Swaps in a nanobody against an Allomuricauda heavy metal transporter

Target, a heavy metal transporter from Allomuricauda (possibly one domain of it): MMATIEIQNLNCGGCANSIKKNLEKLEGVSKIQVNVEKSEVMFEPASELHVEKAKESLKGLGYPAIDDANSISSKARSYMSCATGRLLQH

Starting nanobody (numbered sequentially, not by an antibody scheme): QVQLVESGGGLVQAGGSLRLSCAASGRTFSINAMGWFRQAPGKEREFVAAIRWRRGSTYYADSVKGRFTISRDNAKNTVYLQMNSLKPEDTAVYYCAAARRVPIFIGDSDEYDYWGQGTQVTVSS

Predicted structure:
Amino acid sequence: MMATIEIQNLNCGGCANSIKKNLEKLEGVSKIQVNVEKSEVMFEPASELHVEKAKESLKGLGYPAIDDANSISSKARSYMSCATGRLLQH
Amino acid sequence: QVQLVESGGGLVQAGGSLRLSCAASGRTFSINAMGWFRQAPGKEREFVAAIRWRRGSTYYADSVKGRFTISRDNAKNTVYLQMNSLKPEDTAVYYCAAARRVPIFIGDSDEYDYWGQGTQVTVSS
């Protein structure tokens, strides 16, 4: 299961290496890919907690997620999925 | 709040092409991604393609890469799925979906809040 985070302020390939090196330090974050043209960071998280830890690390590096202010992570919406998924089955 | 209306499904011979459309109406300012899922009889719904609204980034399931293209017309709040080189394995009901939040797990149907009624695509051999 690959997570994709659209981030702000990503303008060059050198920034991509910095992002990758810093995220590699995190537990539970693997298969890290950075796409400068799409302004995206992709990775395989061990859990939802690790998605949030990655977002915080990116924010600390100056690359906050596009919806970071007041956002509820898309994975948290997935926890509402039992009821929501049944409503969407049509 | 948001209604999705699909069109363009039908019967086509293997190797042929179809173009699906999905028009969004209502409170469309809240949409941050749109995409297509499909479900064949007896199978789980699977991701096909998606497009992020702000930058227009596109994403595809491995099974359709190189054959399908998702695109959008922002002025009409419409997304399209151009399906080329169709195979019998592409036979399914295709659903348009829209997300209010920027999806983190783009291929996960639970990330999408609004769904169309589905349109049948049948590919004969």

All structures and effects on binding described here are computed predictions, not measurements.

Trial 1. Phe105, in the nanobody's CDR3, rests against the target's Met1, Met2, Ala3 and Pro45. What does p.Phe105Gly do? Result: It scores below the starting design, which remains the parent sequence. The variant cannot be placed reliably on the target. Glycine has no side chain, so it probably leaves this nonpolar patch uncovered and loosens the loop.

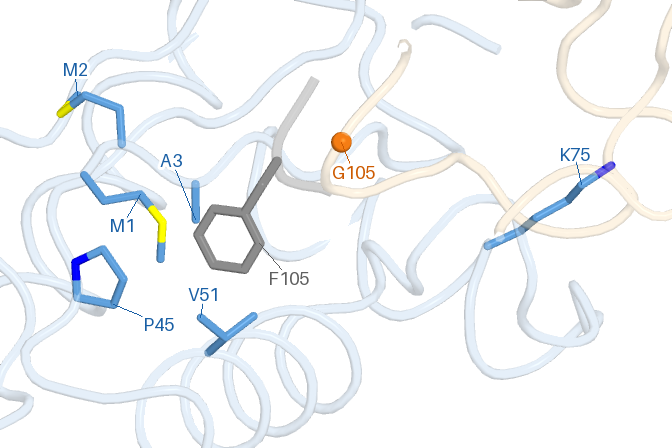
p.Phe105Gly near target Met1, Met2, Ala3 and Pro45; in close-ups, the old side chain is gray, the new one orange and target residues blue. Throughout, dashed lines are the polar contacts of just the one model drawn; the text follows the consensus of the predictions, so the two can differ.

Trial 2. Ile104 of CDR3 touches target Ala3 and forms a backbone-to-backbone hydrogen bond with Thr4, both in a strand. How does p.Ile104Leu fare? Result: The calculation disfavors it and finds no dependable binding position. Isoleucine branches nearer the backbone than leucine and favors an extended conformation, which may support this strand pairing.

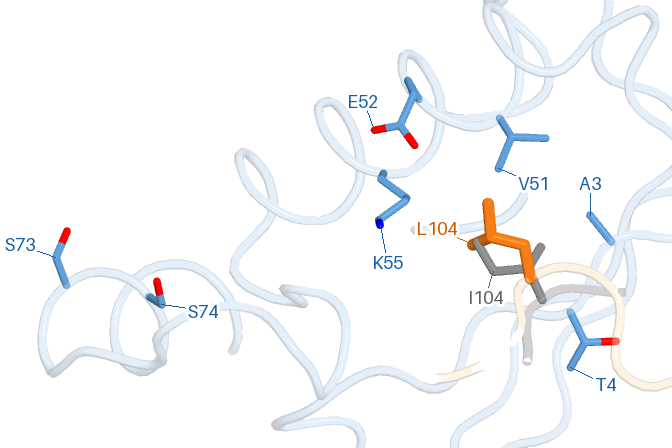
p.Ile104Leu near target Ala3, Thr4 and Val51.

Trial 3. Ser57, in CDR2, only grazes the target's Lys38 and Glu40. What happens with p.Ser57Asn? Result: The swap is predicted to be helpful and enters the parent sequence. Asn57 lies against Lys38 and hydrogen-bonds to its backbone and to Glu40. The longer amide, both a donor and an acceptor, apparently reaches partners that serine could not.

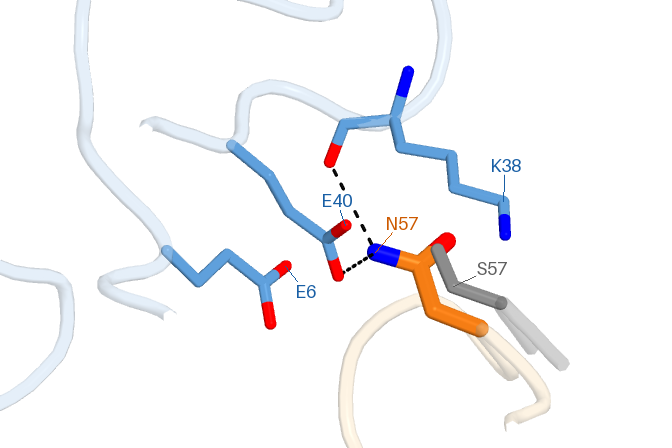
p.Ser57Asn near target Glu6, Lys38 and Glu40.

Trial 4. With Asn57 present, the nanobody's Ile104 touches target Val51 as well as Ala3 and keeps its backbone bond to Thr4. What does p.Ile104Leu do in this setting? Result: It again scores below the parent sequence, with an uncertain placement. Since the two residues are equal in size and similarly hydrophobic, shape seems to matter here.

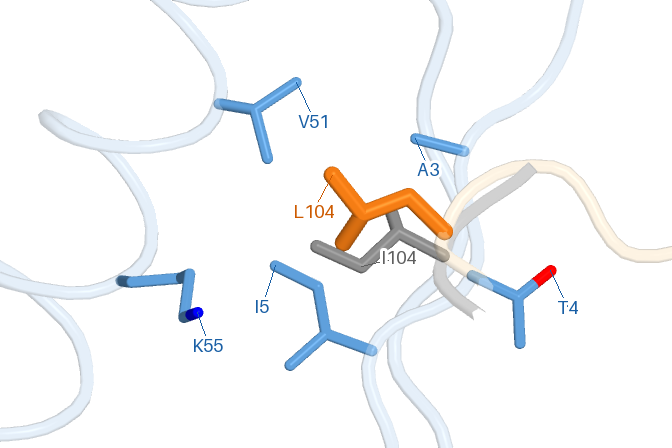
p.Ile104Leu near target Ala3, Thr4, Val51 and Lys55.

Trial 5. Pro103 of CDR3 makes only faint contact with target Thr4. What is the effect of p.Pro103His? Result: The swap is predicted to be very harmful, and no trustworthy complex emerges. So slight a contact does not explain the loss; perhaps the bulky, polar ring disturbs the loop just before Ile104.

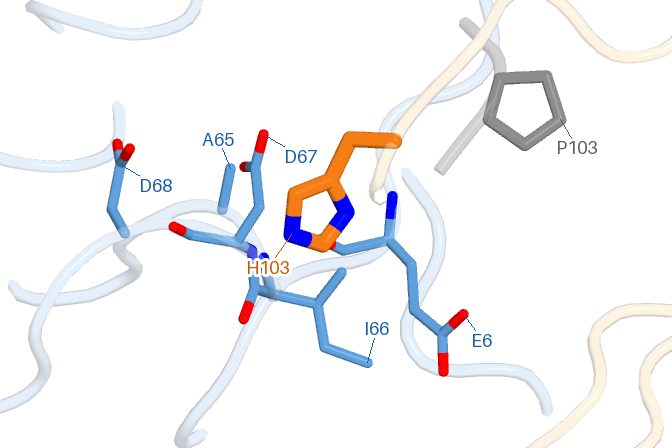
p.Pro103His laid onto the earlier design's pose, near target Glu6, Ile66 and Asp67.

Trial 6. The nanobody's Phe105 now contacts target Met1, Met2, Ala3, Pro45 and Val51. How does p.Phe105Leu compare? Result: It scores far below the parent sequence, and its position on the target is unresolved. Leucine is hydrophobic too, but probably cannot cover the patch as a broad, flat ring does.

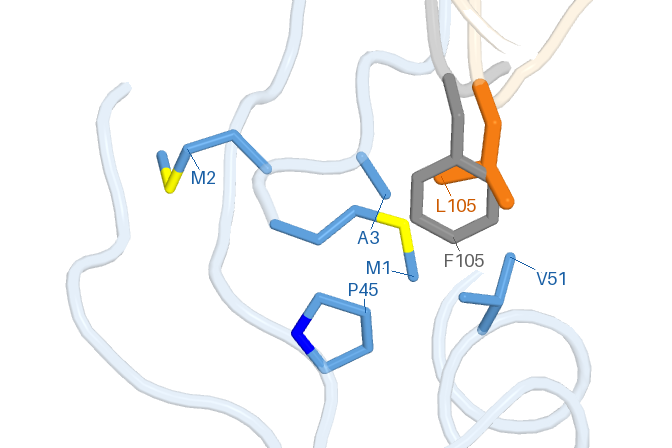
p.Phe105Leu near target Met1, Met2, Ala3, Pro45 and Val51.

Trial 7. What follows from p.Phe105His, at the same CDR3 position against the target's first residues, Pro45 and Val51? Result: The calculation disfavors it. His105 touches target Met1, Ala3 and Glu48 and hydrogen-bonds to Glu48 and the Met2 backbone, while the nanobody's Arg55 gains a bond to the backbone of target Ile7. However, Pro45 and Val51 drop out of contact, and the new polar bonds seem not to repay the lost nonpolar packing.

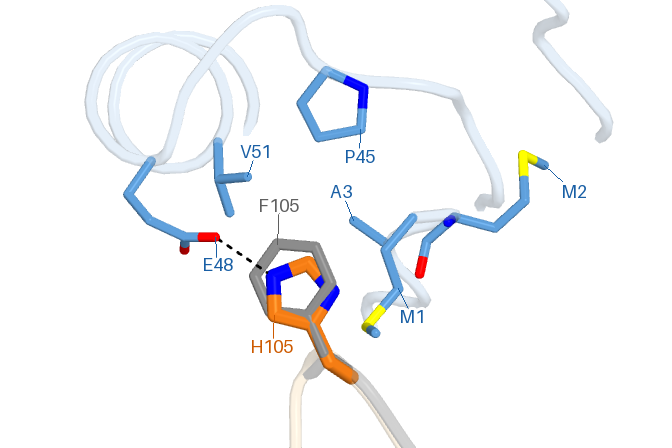
p.Phe105His near target Met1, Met2, Pro45, Glu48 and Val51.

Trial 8. Tyr59 of CDR2 leans on the target's strand residue Glu40 and hydrogen-bonds to it. What does p.Tyr59Trp bring? Result: The swap is strongly disfavored, with no convincing docked arrangement. Tryptophan is bulkier and lacks the hydroxyl, so it likely cannot meet the carboxylate in the same geometry.

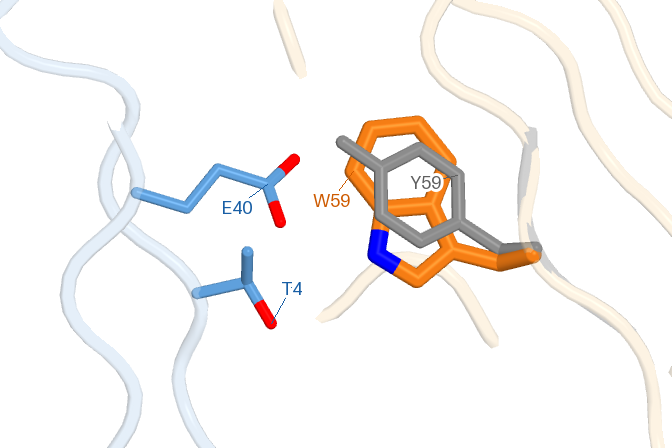
p.Tyr59Trp laid onto the earlier design's pose, near target Thr4 and Glu40.

Trial 9. Arg55, also in CDR2, lies along target Glu6 and forms a salt bridge with it. How does p.Arg55Tyr turn out? Result: It is predicted to be harmful and leaves the binding position in doubt. A stiff, neutral ring presumably suits this acidic spot less well than a flexible, positive side chain.

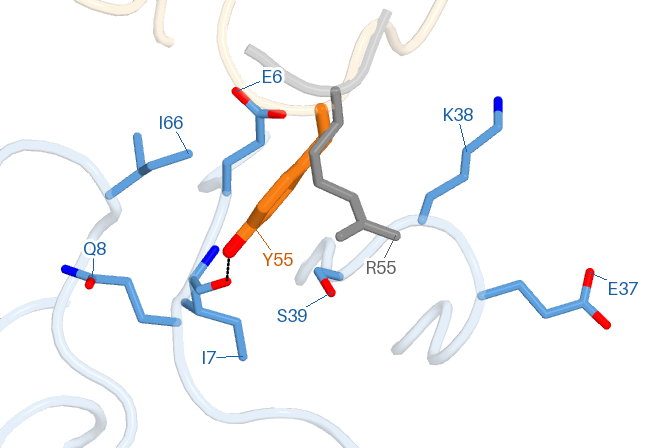
p.Arg55Tyr near target Glu6, Ile7, Ser39 and Ile66.

Trial 10. The nanobody's Asn57 touches target Lys38 and hydrogen-bonds to its backbone and to Glu40. What about p.Asn57Glu? Result: This variant scores far below the parent sequence and cannot be positioned with confidence. Glutamate has no side-chain donor and would put a negative charge near target Glu40 and Glu6, which likely outweighs any attraction to Lys38.

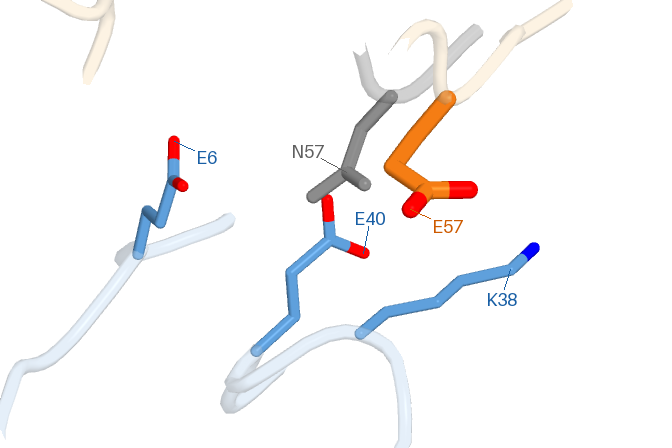
p.Asn57Glu near target Glu6, Lys38 and Glu40.

Trial 11. What does p.Phe105Met do where CDR3 meets target Met1, Met2, Ala3, Pro45 and Val51? Result: The calculation disfavors the swap and yields no reliable complex. Methionine is long and nonpolar but flexible. Together with glycine, leucine and histidine, it suggests that the patch prefers a ring that is both large and hydrophobic.

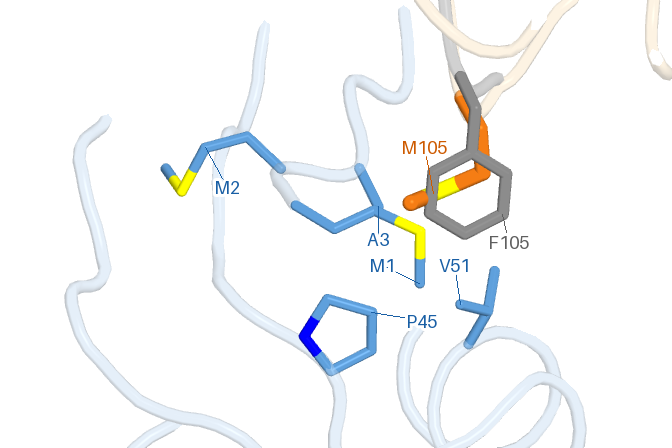
p.Phe105Met near target Met1, Met2, Ala3, Pro45 and Val51.

Trial 12. Val102, in CDR3, has no consistent contact with the target. How does p.Val102Tyr fare? Result: It scores above the parent sequence and is carried forward. Tyr102 settles against Ile66 in a target loop. The larger side chain probably spans a gap that valine left open, adding nonpolar contact.

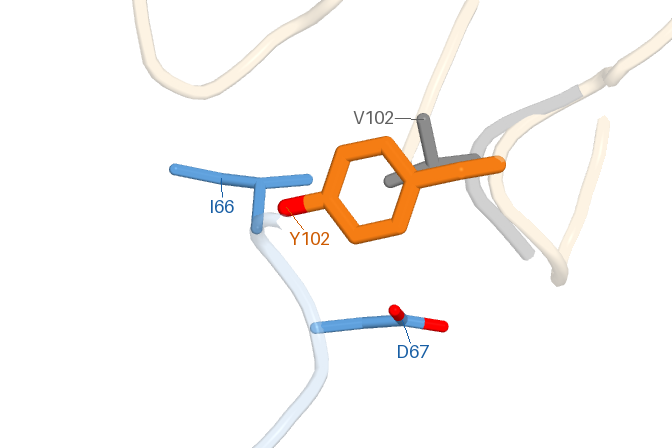
p.Val102Tyr near target Ile66 and Asp67.

Trial 13. Pro103, now following Tyr102 in CDR3, still just brushes target Thr4. What happens with p.Pro103Val? Result: The calculation favors it, and it joins the parent sequence. Val103 itself hardly meets Thr4, but other nanobody contacts shift. Tyr102 gains a hydrogen bond to the target's Glu6 backbone, Arg55 gains one to the Ser39 backbone, and Tyr59 reaches Thr4. The Arg55 salt bridge to Glu6 and the Asn57 bond to Glu40 disappear. Valine may free the backbone from proline's constraint without histidine's bulk, letting the interface resettle.

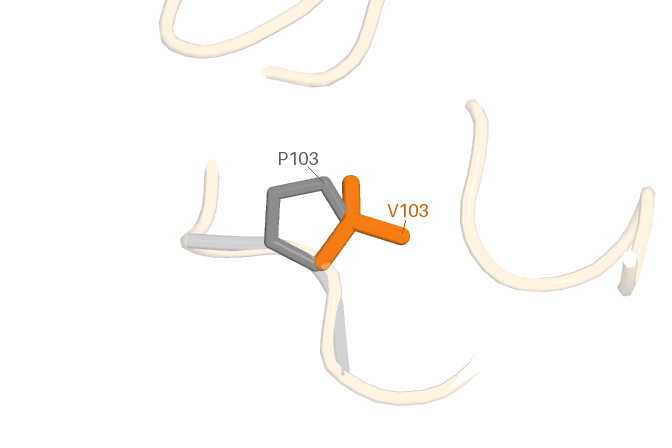
p.Pro103Val, with no target residue close enough to be drawn.

Trial 14. Thr58 of CDR2 hydrogen-bonds through its backbone to Lys38, in a target helix. What is the effect of p.Thr58Tyr? Result: The swap is predicted to be harmless, scoring about level with the parent sequence, which keeps threonine. Tyr58 makes the same backbone bond, so the side chain probably matters little.

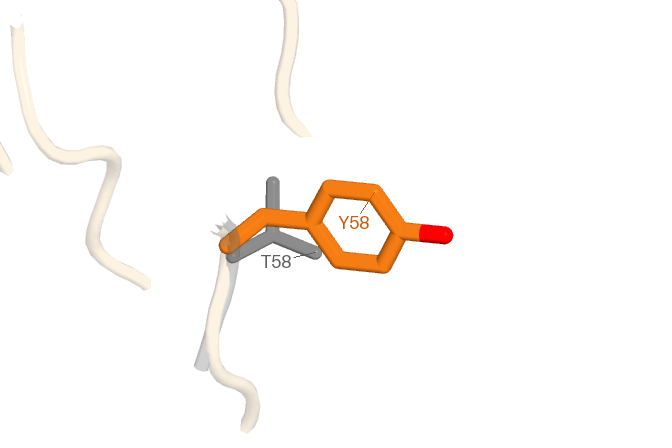
p.Thr58Tyr, with no target residue close enough to be drawn.

Trial 15. With Tyr102 and Val103 in place, the nanobody's Phe105 covers target Met1, Met2, Ala3 and Pro45. How does p.Phe105His do here? Result: Once more it scores below the parent sequence. His105 touches Met1, Ala3 and Glu48 and bonds to Glu48 and the Met2 backbone, but loses Pro45. The polar ring again seems a poorer match for this patch.

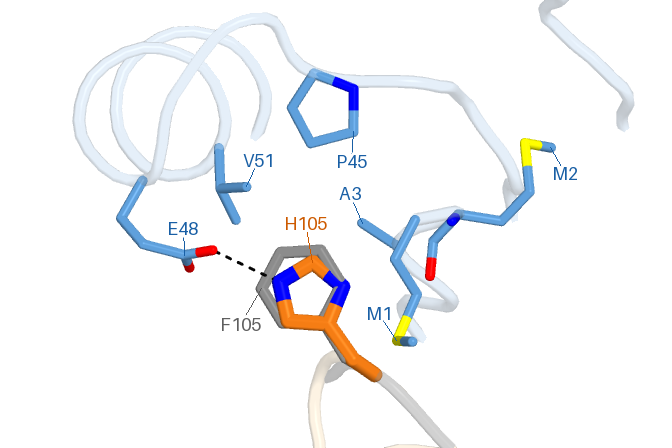
p.Phe105His near target Met1, Met2, Ala3, Pro45 and Glu48.

Trial 16. Ile106 of CDR3 has only marginal contact with target Thr4. What does p.Ile106Lys do? Result: It is predicted to be very harmful, with no settled placement on the target. The contacts offer little explanation; isoleucine may help hold the loop's shape in a way that a flexible, charged residue cannot.

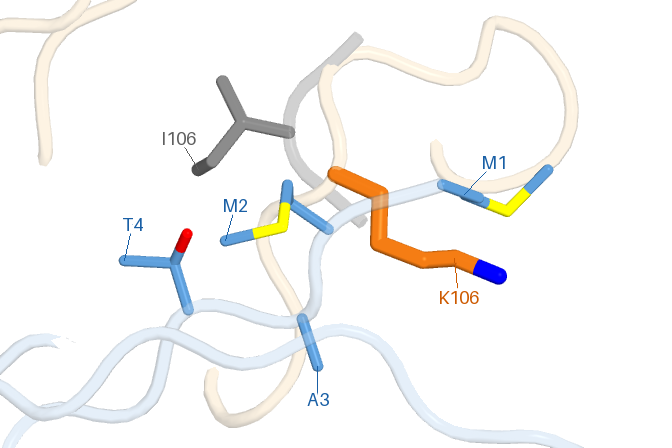
p.Ile106Lys laid onto the earlier design's pose, near target Met1, Met2, Ala3 and Thr4.

Trial 17. The nanobody's Tyr102 sits against target Glu6 and Ile66, hydrogen-bonding to both the side chain and backbone of Glu6. What follows from p.Tyr102Lys? Result: The calculation strongly disfavors it. Lys102 touches Ile66 and Asp67 but not Glu6. Elsewhere, the nanobody's Arg52 gains a salt bridge to target Glu40, Asn57 switches its bond from Glu6 to Glu40, and Tyr59 leaves Thr4. A positive charge apparently cannot replace tyrosine's precise hold on Glu6.

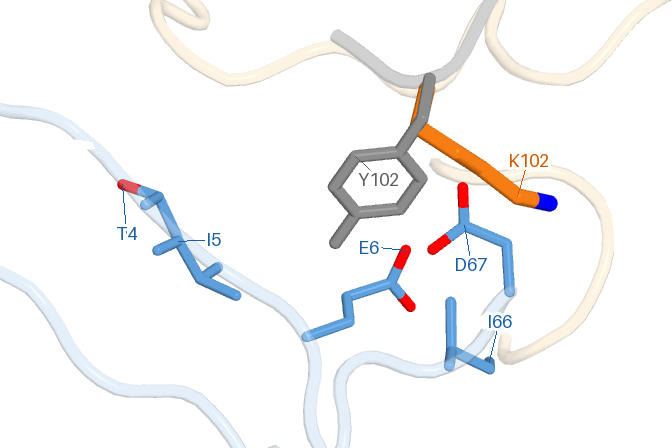
p.Tyr102Lys near target Glu6, Ile66 and Asp67.

Trial 18. How does p.Tyr102Phe, which removes only the hydroxyl from the CDR3 residue touching target Glu6 and Ile66, compare? Result: It scores far below the parent sequence. Phe102 contacts Ile66 and Asp67 and loses Glu6. In the nanobody's CDR2, Arg52 gives up its packing against Glu6 and gains a salt bridge to Glu40, Asn57 also bonds to Glu40, and Arg55 trades its bonds to the Ile7 and Ser39 backbones for a salt bridge with Glu6. The hydroxyl thus appears to anchor the ring at Glu6 and help organize the surrounding contacts.

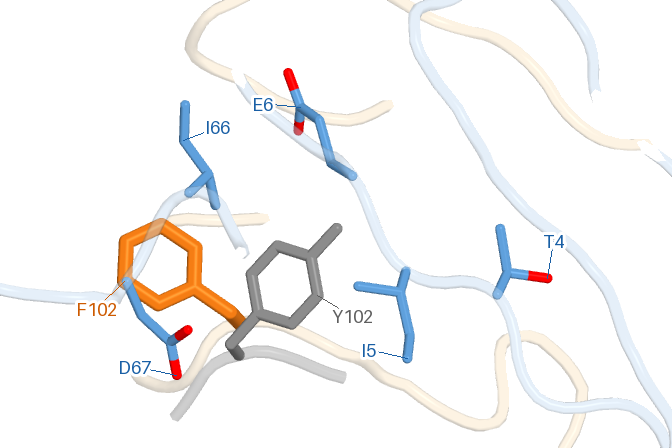
p.Tyr102Phe near target Glu6, Ile66 and Asp67.

The best design overall is p.Ser57Asn + p.Val102Tyr + p.Pro103Val. It scores far above the starting nanobody, and its interface is predicted with confidence.

Final sequence: QVQLVESGGGLVQAGGSLRLSCAASGRTFSINAMGWFRQAPGKEREFVAAIRWRRGNTYYADSVKGRFTISRDNAKNTVYLQMNSLKPEDTAVYYCAAARRYVIFIGDSDEYDYWGQGTQVTVSS

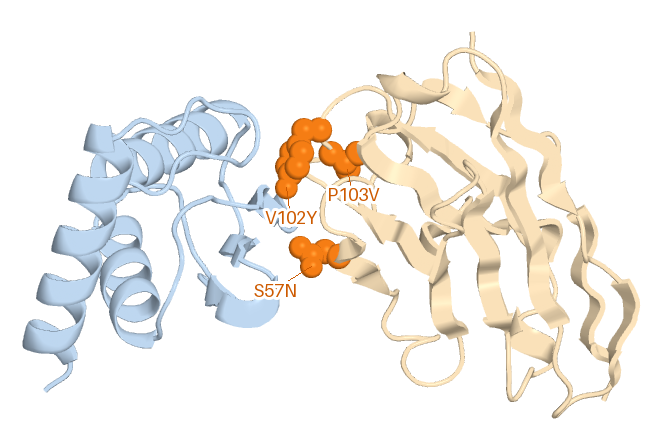
The whole final complex, with the target pale blue, the nanobody pale orange and side chains that differ from the start as orange spheres.

For this target, the predictions favor a CDR3 that pairs with the strand at Thr4 and covers the nonpolar surface beside it. On the nanobody, that means Ile104 against target Ala3 and Val51, and the hydrophobic ring of Phe105 over Met1, Met2, Ala3 and Pro45. Position 102 needs tyrosine, with its ring on target Ile66 and its hydroxyl available to Glu6. Valine at 103 and isoleucine at 106 are favored despite little direct contact.

In CDR2, the predictions favor positive side chains and hydrogen-bond donors around the target's acidic Glu6 and Glu40. Arg52 forms a salt bridge with Glu6, Arg55 bonds to the Ile7 and Ser39 backbones, Asn57 bonds to Glu6 and the Lys38 backbone, and Tyr59 holds Glu40. Arg54 grips target Ile66, though neither it nor Arg52 is varied. Position 58 works through its backbone and accepts threonine or tyrosine.

The calculations advise against a negative charge at nanobody position 57, tyrosine at 55, tryptophan at 59, histidine at 103, lysine at 102 or 106, and a smaller, more flexible or polar side chain at 105. Even conservative swaps, leucine at 104 and phenylalanine at 102, are predicted to be harmful.